Engineer: An aspartate sits on a helix of our target, dynein light chain from Dikarya, where two loops of a nanobody meet it.

The target sequence is: MSSSDAAPSAQAPSSGGLLGATDAIPKAVIKNADMEQPMQDAAIGIALDSLRQFSVEKDMAAHVKRAMDQQFGATWHAVVGRNYGSYVTHETKHFIYFYLGQIAFLLWRA

The starting nanobody is: EVQLLESGGGEVQPGGSLRLSCAASGFTFSNYIMSWYRQAPGKQREWVSIIFYFGLTFYAESVKGRFTISRDNAKNTLYLQMSSLRAEDTAVYYCARIKGLNLDGLTVESFDYWGQGTLVTVKP

How do they fit together?

Analyst: That is target Asp41, touched by the binder's Ile33 in CDR1 and Leu101 in CDR3. CDR2 lies along the target helix from Gly45 to Arg52. Numbering is sequential along each chain, with no antibody scheme. All structures and outcomes here are computed predictions, untested by experiment.

Engineer: The first round swaps a binder residue in CDR2: Ile50Gly. What happens?

Analyst: The modelled interaction gets weaker. Ile50 only grazes target Ile25, yet with glycine the complex has no reliable placement. The side chain may help support the binder's own structure.

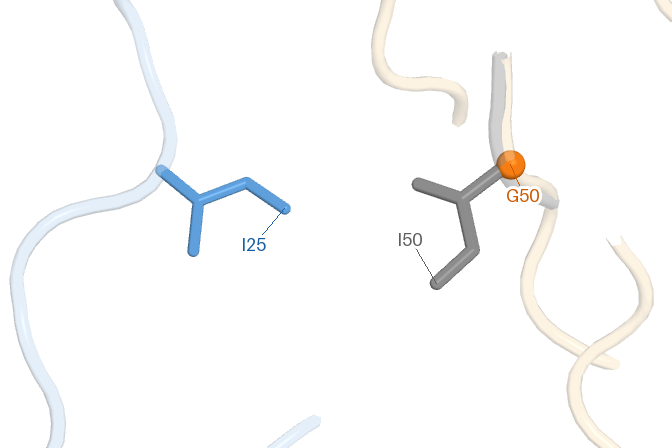
Ile50Gly overlaid on the earlier pose near target Ile25, with the old side chain gray, the new residue orange and the target blue. Throughout, dashed lines are the polar contacts of just the one model drawn; some don't hold up in repeat predictions, and the text doesn't count them.

Engineer: And Leu56Asn + Phe58Met, also in CDR2?

Analyst: The pair is predicted to be deleterious. Leu56 lies against target Leu48 and Asp49, and Phe58 against target Leu19, Ile25, Leu48 and Arg52. The variant's pose is uncertain. Poorer hydrophobic coverage is plausible, but neither swap can be singled out.

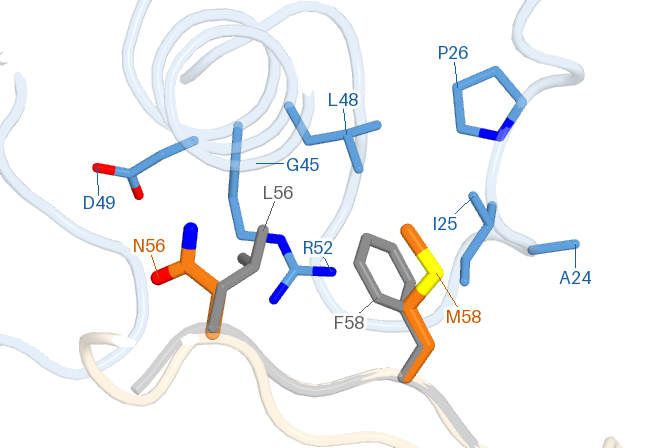
Leu56Asn + Phe58Met on the earlier pose, near target Ile25, Leu48, Asp49 and Arg52.

Engineer: What about Ile50Tyr?

Analyst: It comes out behind in the prediction. The light touch on target Ile25 gives way to an unsettled pose. Since glycine and tyrosine both lose, a medium-sized aliphatic group may fit best.

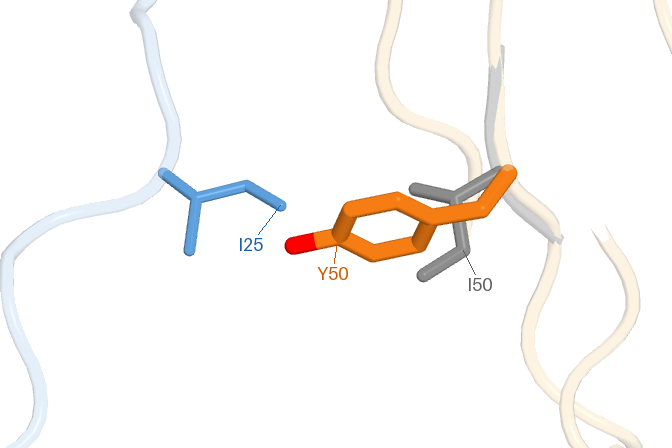
Ile50Tyr on the earlier pose, beside target Ile25.

Engineer: How does Leu56Trp fare?

Analyst: It is expected to reduce affinity. No dependable arrangement replaces leucine's contacts with target Leu48 and Asp49. The indole may be too bulky against the helix.

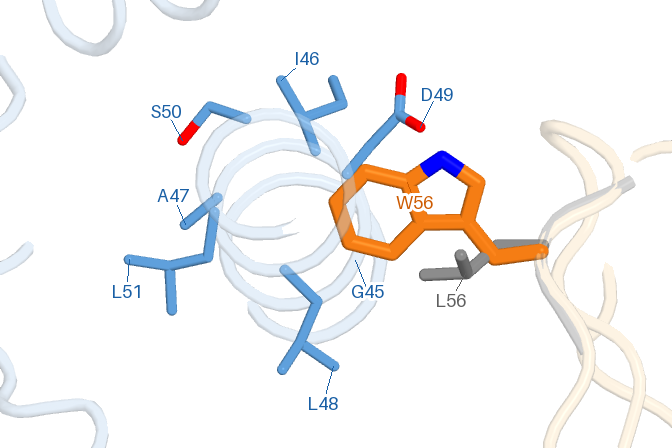
Leu56Trp on the earlier pose, along target Gly45 to Leu51.

Engineer: In CDR3, what does Leu103Gly do?

Analyst: The modelled interaction gets much stronger, making this the best design so far. Leucine rests on target Val29 and Ile30, whereas glycine forms a backbone-to-backbone hydrogen bond with target Ala28. The pose shifts, and binder Asn102 gains packing against target Ile30 and a hydrogen bond to Gln37. Binder Tyr53 loses its bond to target Gln71, and binder Phe58 leaves target Leu19. Removing the side chain probably lets the loop's backbone approach more closely.

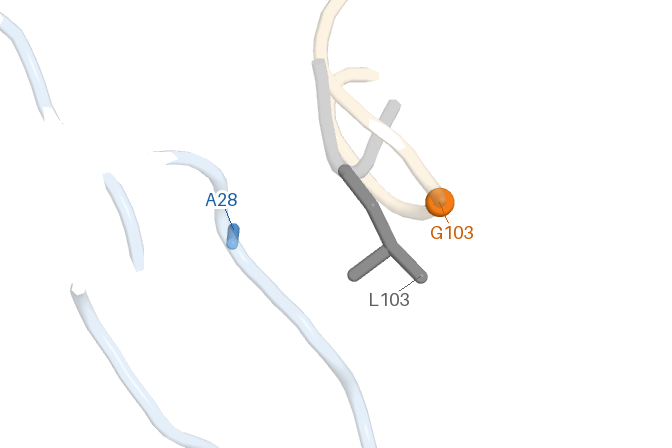
Leu103Gly near target Ala28, with the old binder overlaid on the new pose.

Engineer: With Gly103 carried forward, what about Val108Phe in CDR3?

Analyst: It is predicted to be strongly deleterious. Neither residue holds a lasting contact with the target. The pose moves, but the contacts do not explain the loss.

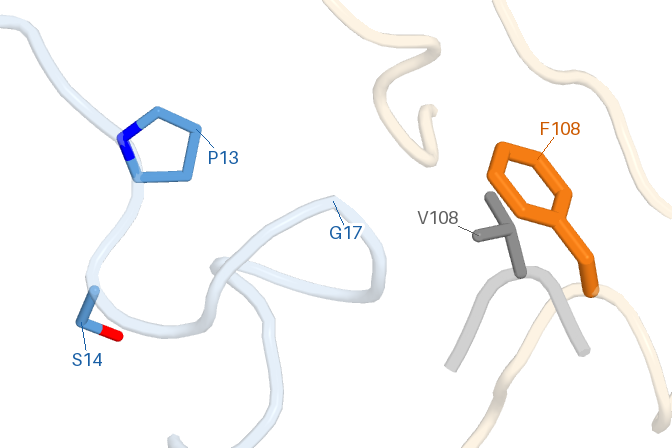
Val108Phe with target Pro13, Ser14 and Gly17.

Engineer: And Phe111Trp, further along that loop?

Analyst: That variant is expected to be a weaker binder. Neither ring steadily touches the target, so the effect is probably indirect. In the shifted pose, binder Tyr53 meets target Ala42, while binder Phe54 trades target Gln71 for Gly45.

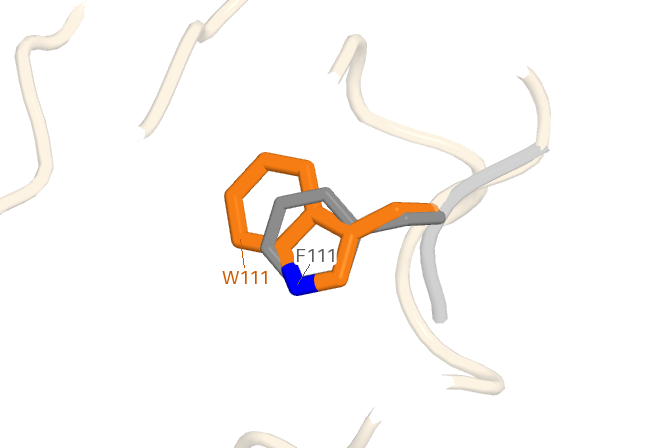
Phe111Trp, with the old binder on the new pose and no target residue close enough to draw.

Engineer: What follows from Leu106Ile, also in CDR3?

Analyst: It comes out far behind in the prediction. Leucine has no stable target contact in the best design so far, while isoleucine reaches target Ile25 as the pose changes. That added contact does not explain the loss, though branching near the backbone might strain the loop.

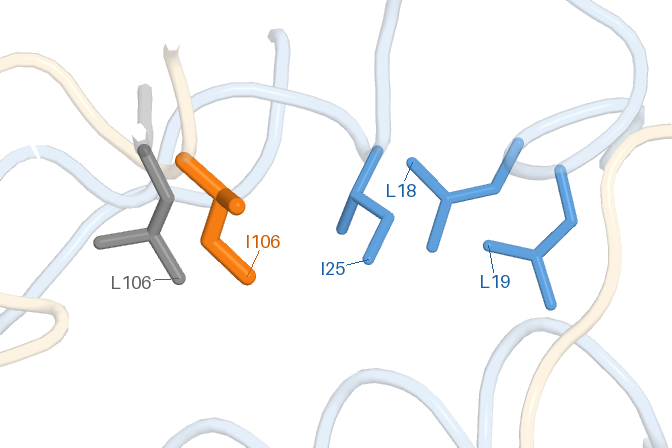
Leu106Ile with target Leu18, Leu19 and Ile25.

Engineer: How about Ile98Gln, near the start of CDR3?

Analyst: The modelled interaction gets much weaker. Ile98 just brushes target Asp41, and glutamine leaves the pose unresolved. A polar amide may be a poor substitute for hydrophobic support at the loop's base.

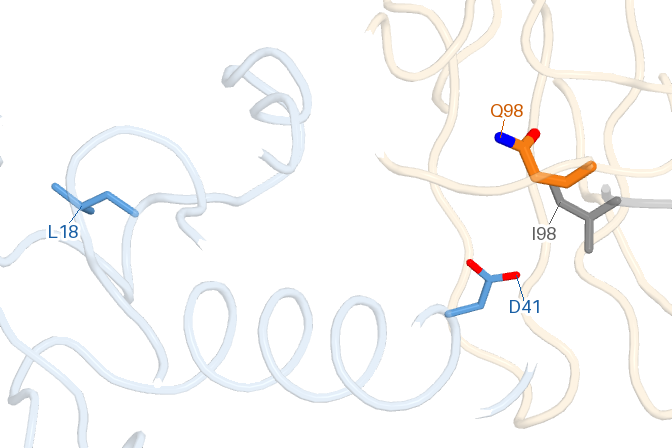
Ile98Gln with target Leu18 and Asp41.

Engineer: Back in CDR2, what does Tyr53Leu do?

Analyst: It is expected to reduce affinity. Tyrosine hydrogen-bonds to the backbone of target Pro38; leucine, lacking the hydroxyl, rests on target Ala42. The binder shifts, its Phe52 gaining target Leu48, but its Leu101 loses packing on target Asp41 and its Asn102 loses target Ile30 and Gln37. Tyrosine may help set the binder's orientation.

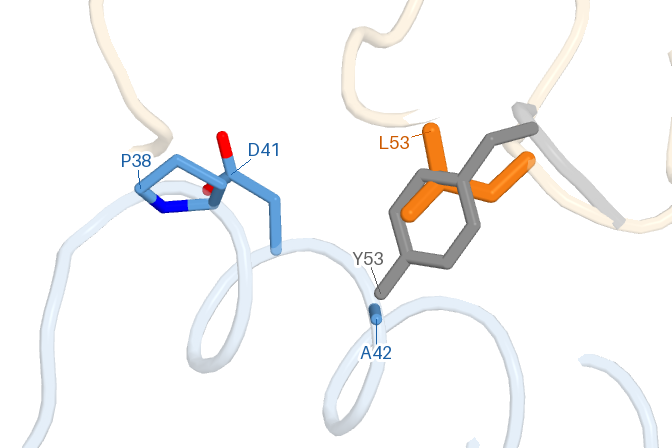
Tyr53Leu in the new pose, with target Pro38, Asp41 and Ala42.

Engineer: And the CDR3 pair Asn102Val + Glu109Leu?

Analyst: Together they are predicted to be highly deleterious. Asn102 touches target Ile30 and bonds to Gln37, while Glu109 has no consistent target partner. The variant has no trustworthy pose. Valine cannot make a side-chain hydrogen bond, but either swap could be responsible.

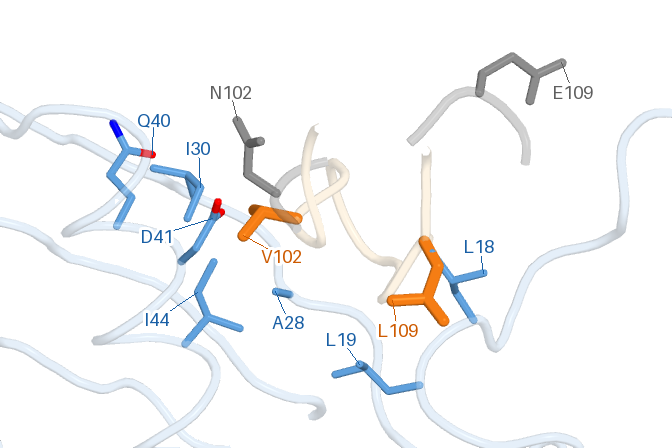
Asn102Val + Glu109Leu on the earlier pose, near target Ala28, Ile30, Gln40 and Asp41.

Engineer: What about Tyr53Ile + Leu101Arg, spanning both loops?

Analyst: This is expected to be a much weaker binder. Beforehand, Tyr53 bonds to target Pro38, and Leu101 lies against target Asp41 and Ile44, its backbone hydrogen-bonding to Asp41. Afterwards the placement is uncertain, and this round cannot separate the swaps.

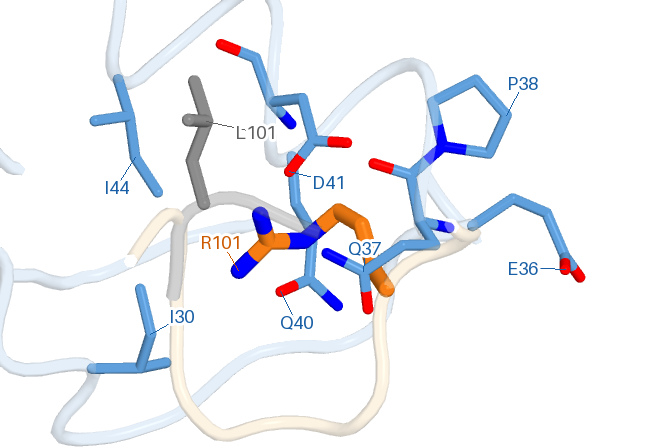
Leu101Arg on the earlier pose, near target Pro38, Asp41 and Ile44.

Engineer: And Leu101Lys alone?

Analyst: It falls far behind in the prediction. Leucine's contacts with target Asp41 and Ile44 give way to no clear pose. A positive charge looks attractive beside aspartate, but this spot seems to need nonpolar packing, with the backbone supplying the hydrogen bond.

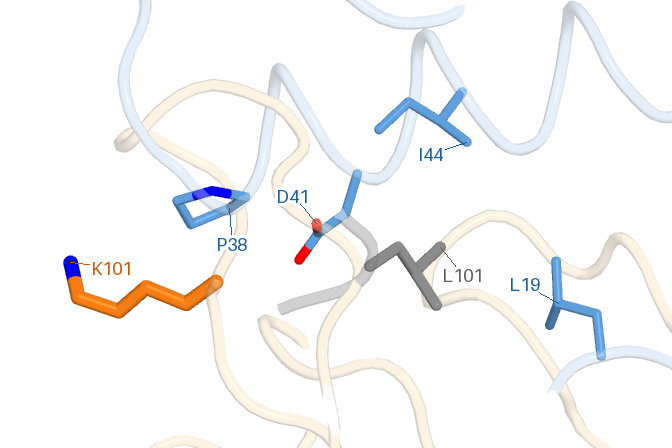
Leu101Lys on the earlier pose, near target Pro38, Asp41 and Ile44.

Engineer: How does Tyr53Leu + Thr57Asp do in CDR2?

Analyst: The modelled interaction gets weaker. Position 53 exchanges its bond to target Pro38 for packing against Ala42 and Gln71. Asp57 keeps threonine's backbone bond to target Arg52, with no salt bridge appearing. As the pose shifts, the binder's Asn31, Tyr32 and Phe52 gain contacts, but its Phe54, Leu56 and Phe58 lose target Ala42, Gly45 and Leu48, respectively. Tyr53Leu also loses alone, so the aspartate's effect is unclear.

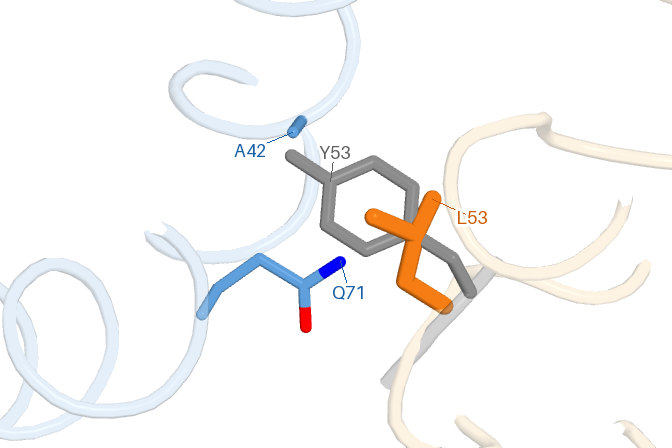
Tyr53Leu in the new pose, with target Ala42 and Gln71.

Engineer: What of Phe54Met + Asp104Glu, in CDR2 and CDR3?

Analyst: They are expected to reduce affinity sharply. Phe54 covers target Ala42, Ile46 and Gln71, whereas Asp104 scarcely reaches target Lys27. No convincing pose remains. Losing the broad ring is a plausible cause, though it is not isolated.

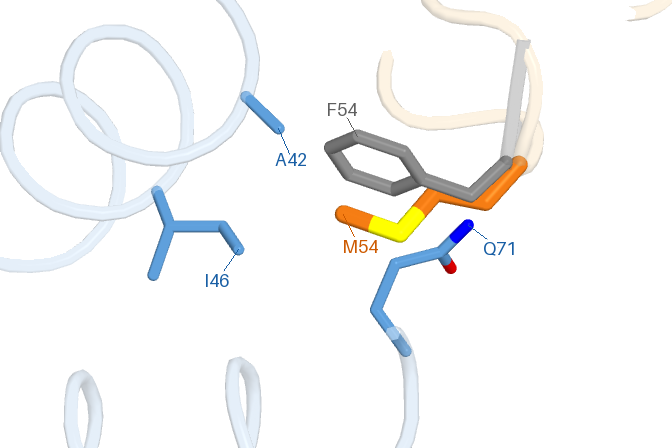
Phe54Met on the earlier pose, with target Ala42, Ile46 and Gln71.

Engineer: And Ile33Ser + Leu106Phe, in CDR1 and CDR3?

Analyst: The pair is predicted to be beneficial, and both join the best design so far. Serine gives up isoleucine's contact with target Asp41, while phenylalanine reaches target Ile25 and Leu48, where leucine has no steady hold. The pose adjusts, and binder Tyr53 settles against target Pro38. The ring plausibly suits the hydrophobic patch, but neither swap can take sole credit.

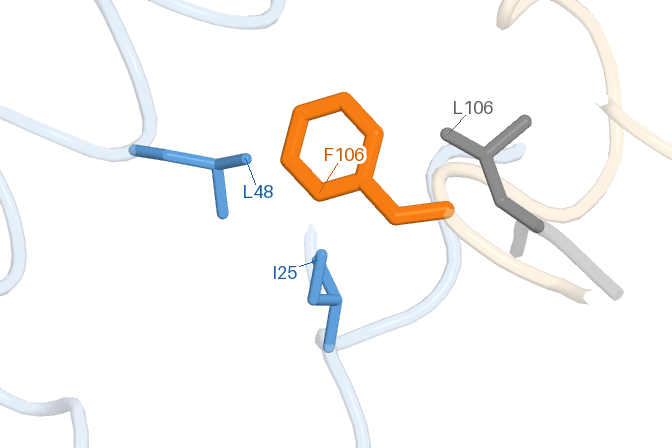
Leu106Phe in the new pose, with target Ile25 and Leu48.

Engineer: From there, what does Phe106Arg do?

Analyst: The modelled interaction becomes far weaker. With the ring gone from target Ile25 and Leu48, the binder cannot be placed reliably. A charged group probably suits those nonpolar side chains poorly.

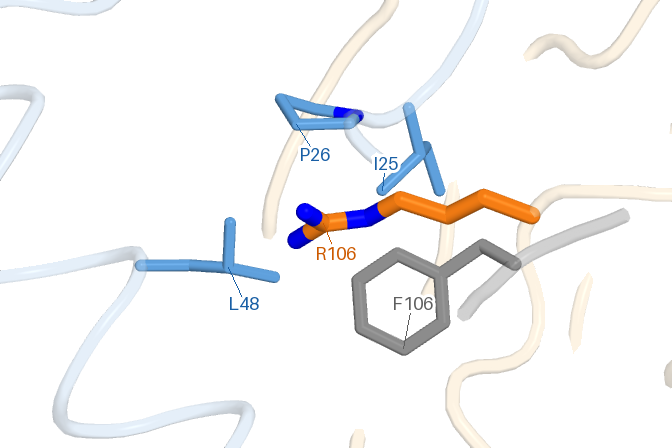
Phe106Arg on the earlier pose, with target Ile25, Pro26 and Leu48.

Engineer: How about Ile98Leu?

Analyst: It is expected to enhance affinity and is carried forward. Leucine packs against target Asp41, which isoleucine only skims, perhaps because its branch sits further out. The binder's Phe52, Phe58 and Glu61 gain target Asp41, Ile25 and Thr22, respectively. In exchange, its Asn102 leaves target Ile30, its Gly103 loses the bond to target Ala28, and its Phe106 leaves target Leu48.

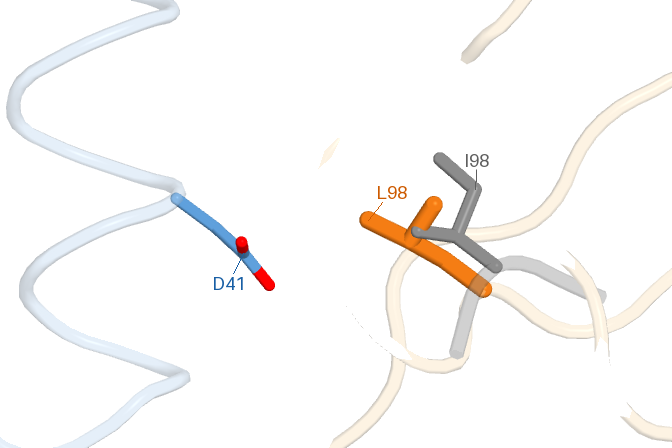
Ile98Leu with target Asp41.

Engineer: And Phe58Val in CDR2?

Analyst: That is expected to be a far weaker binder. Phenylalanine spans target Ile25, Leu48, Asp49 and Arg52; valine, apparently too small, keeps only Leu48. Binder Thr57 loses its bond to target Arg52, binder Phe52 leaves target Asp41, and binder Glu46 approaches the like-charged target Asp23. New contacts from the binder's Leu56 and Glu61 evidently do not compensate.

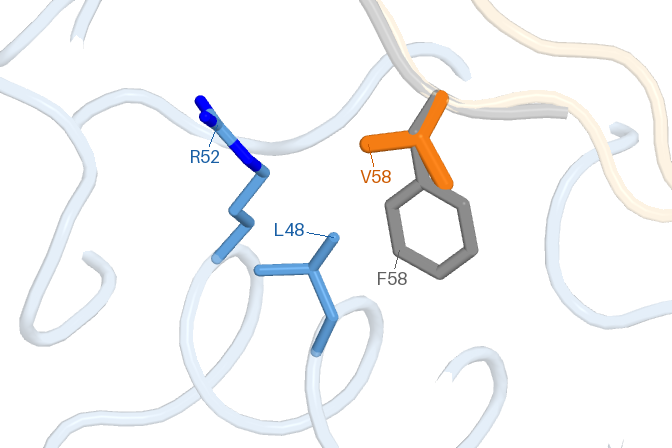
Phe58Val in the new pose, with target Leu48 and Arg52.

Engineer: Which design is best overall?

Analyst: The one carrying Ile33Ser + Ile98Leu + Leu103Gly + Leu106Phe. It comes out far ahead of the start in the prediction, with a confidently modelled interface.

Its sequence is: EVQLLESGGGEVQPGGSLRLSCAASGFTFSNYSMSWYRQAPGKQREWVSIIFYFGLTFYAESVKGRFTISRDNAKNTLYLQMSSLRAEDTAVYYCARLKGLNGDGFTVESFDYWGQGTLVTVKP

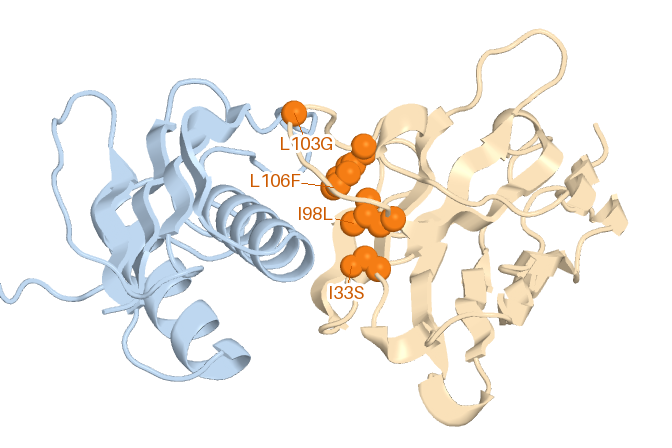
The whole final complex, with the target pale blue, the binder pale orange and side chains that differ from the start as orange spheres.

Engineer: So what does this target want from a binder?

Analyst: The predictions favor hydrophobic packing along its helix, secured by hydrogen bonds involving backbone. In CDR2, that means aromatic rings at Phe52, Phe54 and Phe58, leucine at 56, Tyr53 bonding to target Pro38, and the Thr57 backbone meeting target Arg52. In CDR3, they favor leucines at 98 and 101 against target Asp41, glycine at 103, and phenylalanine at 106, introduced together with Ser33, against target Ile25. Framework Trp47 also meets target Ile25, and framework Glu61 rests on target Ala21 and Thr22.

They disfavor positive charge at binder positions 101 and 106, glutamine at 98, a small side chain at 58, and replacing Tyr53 with an aliphatic residue. They also argue against glycine or tyrosine at 50, and against extra bulk at 56, 108 or 111.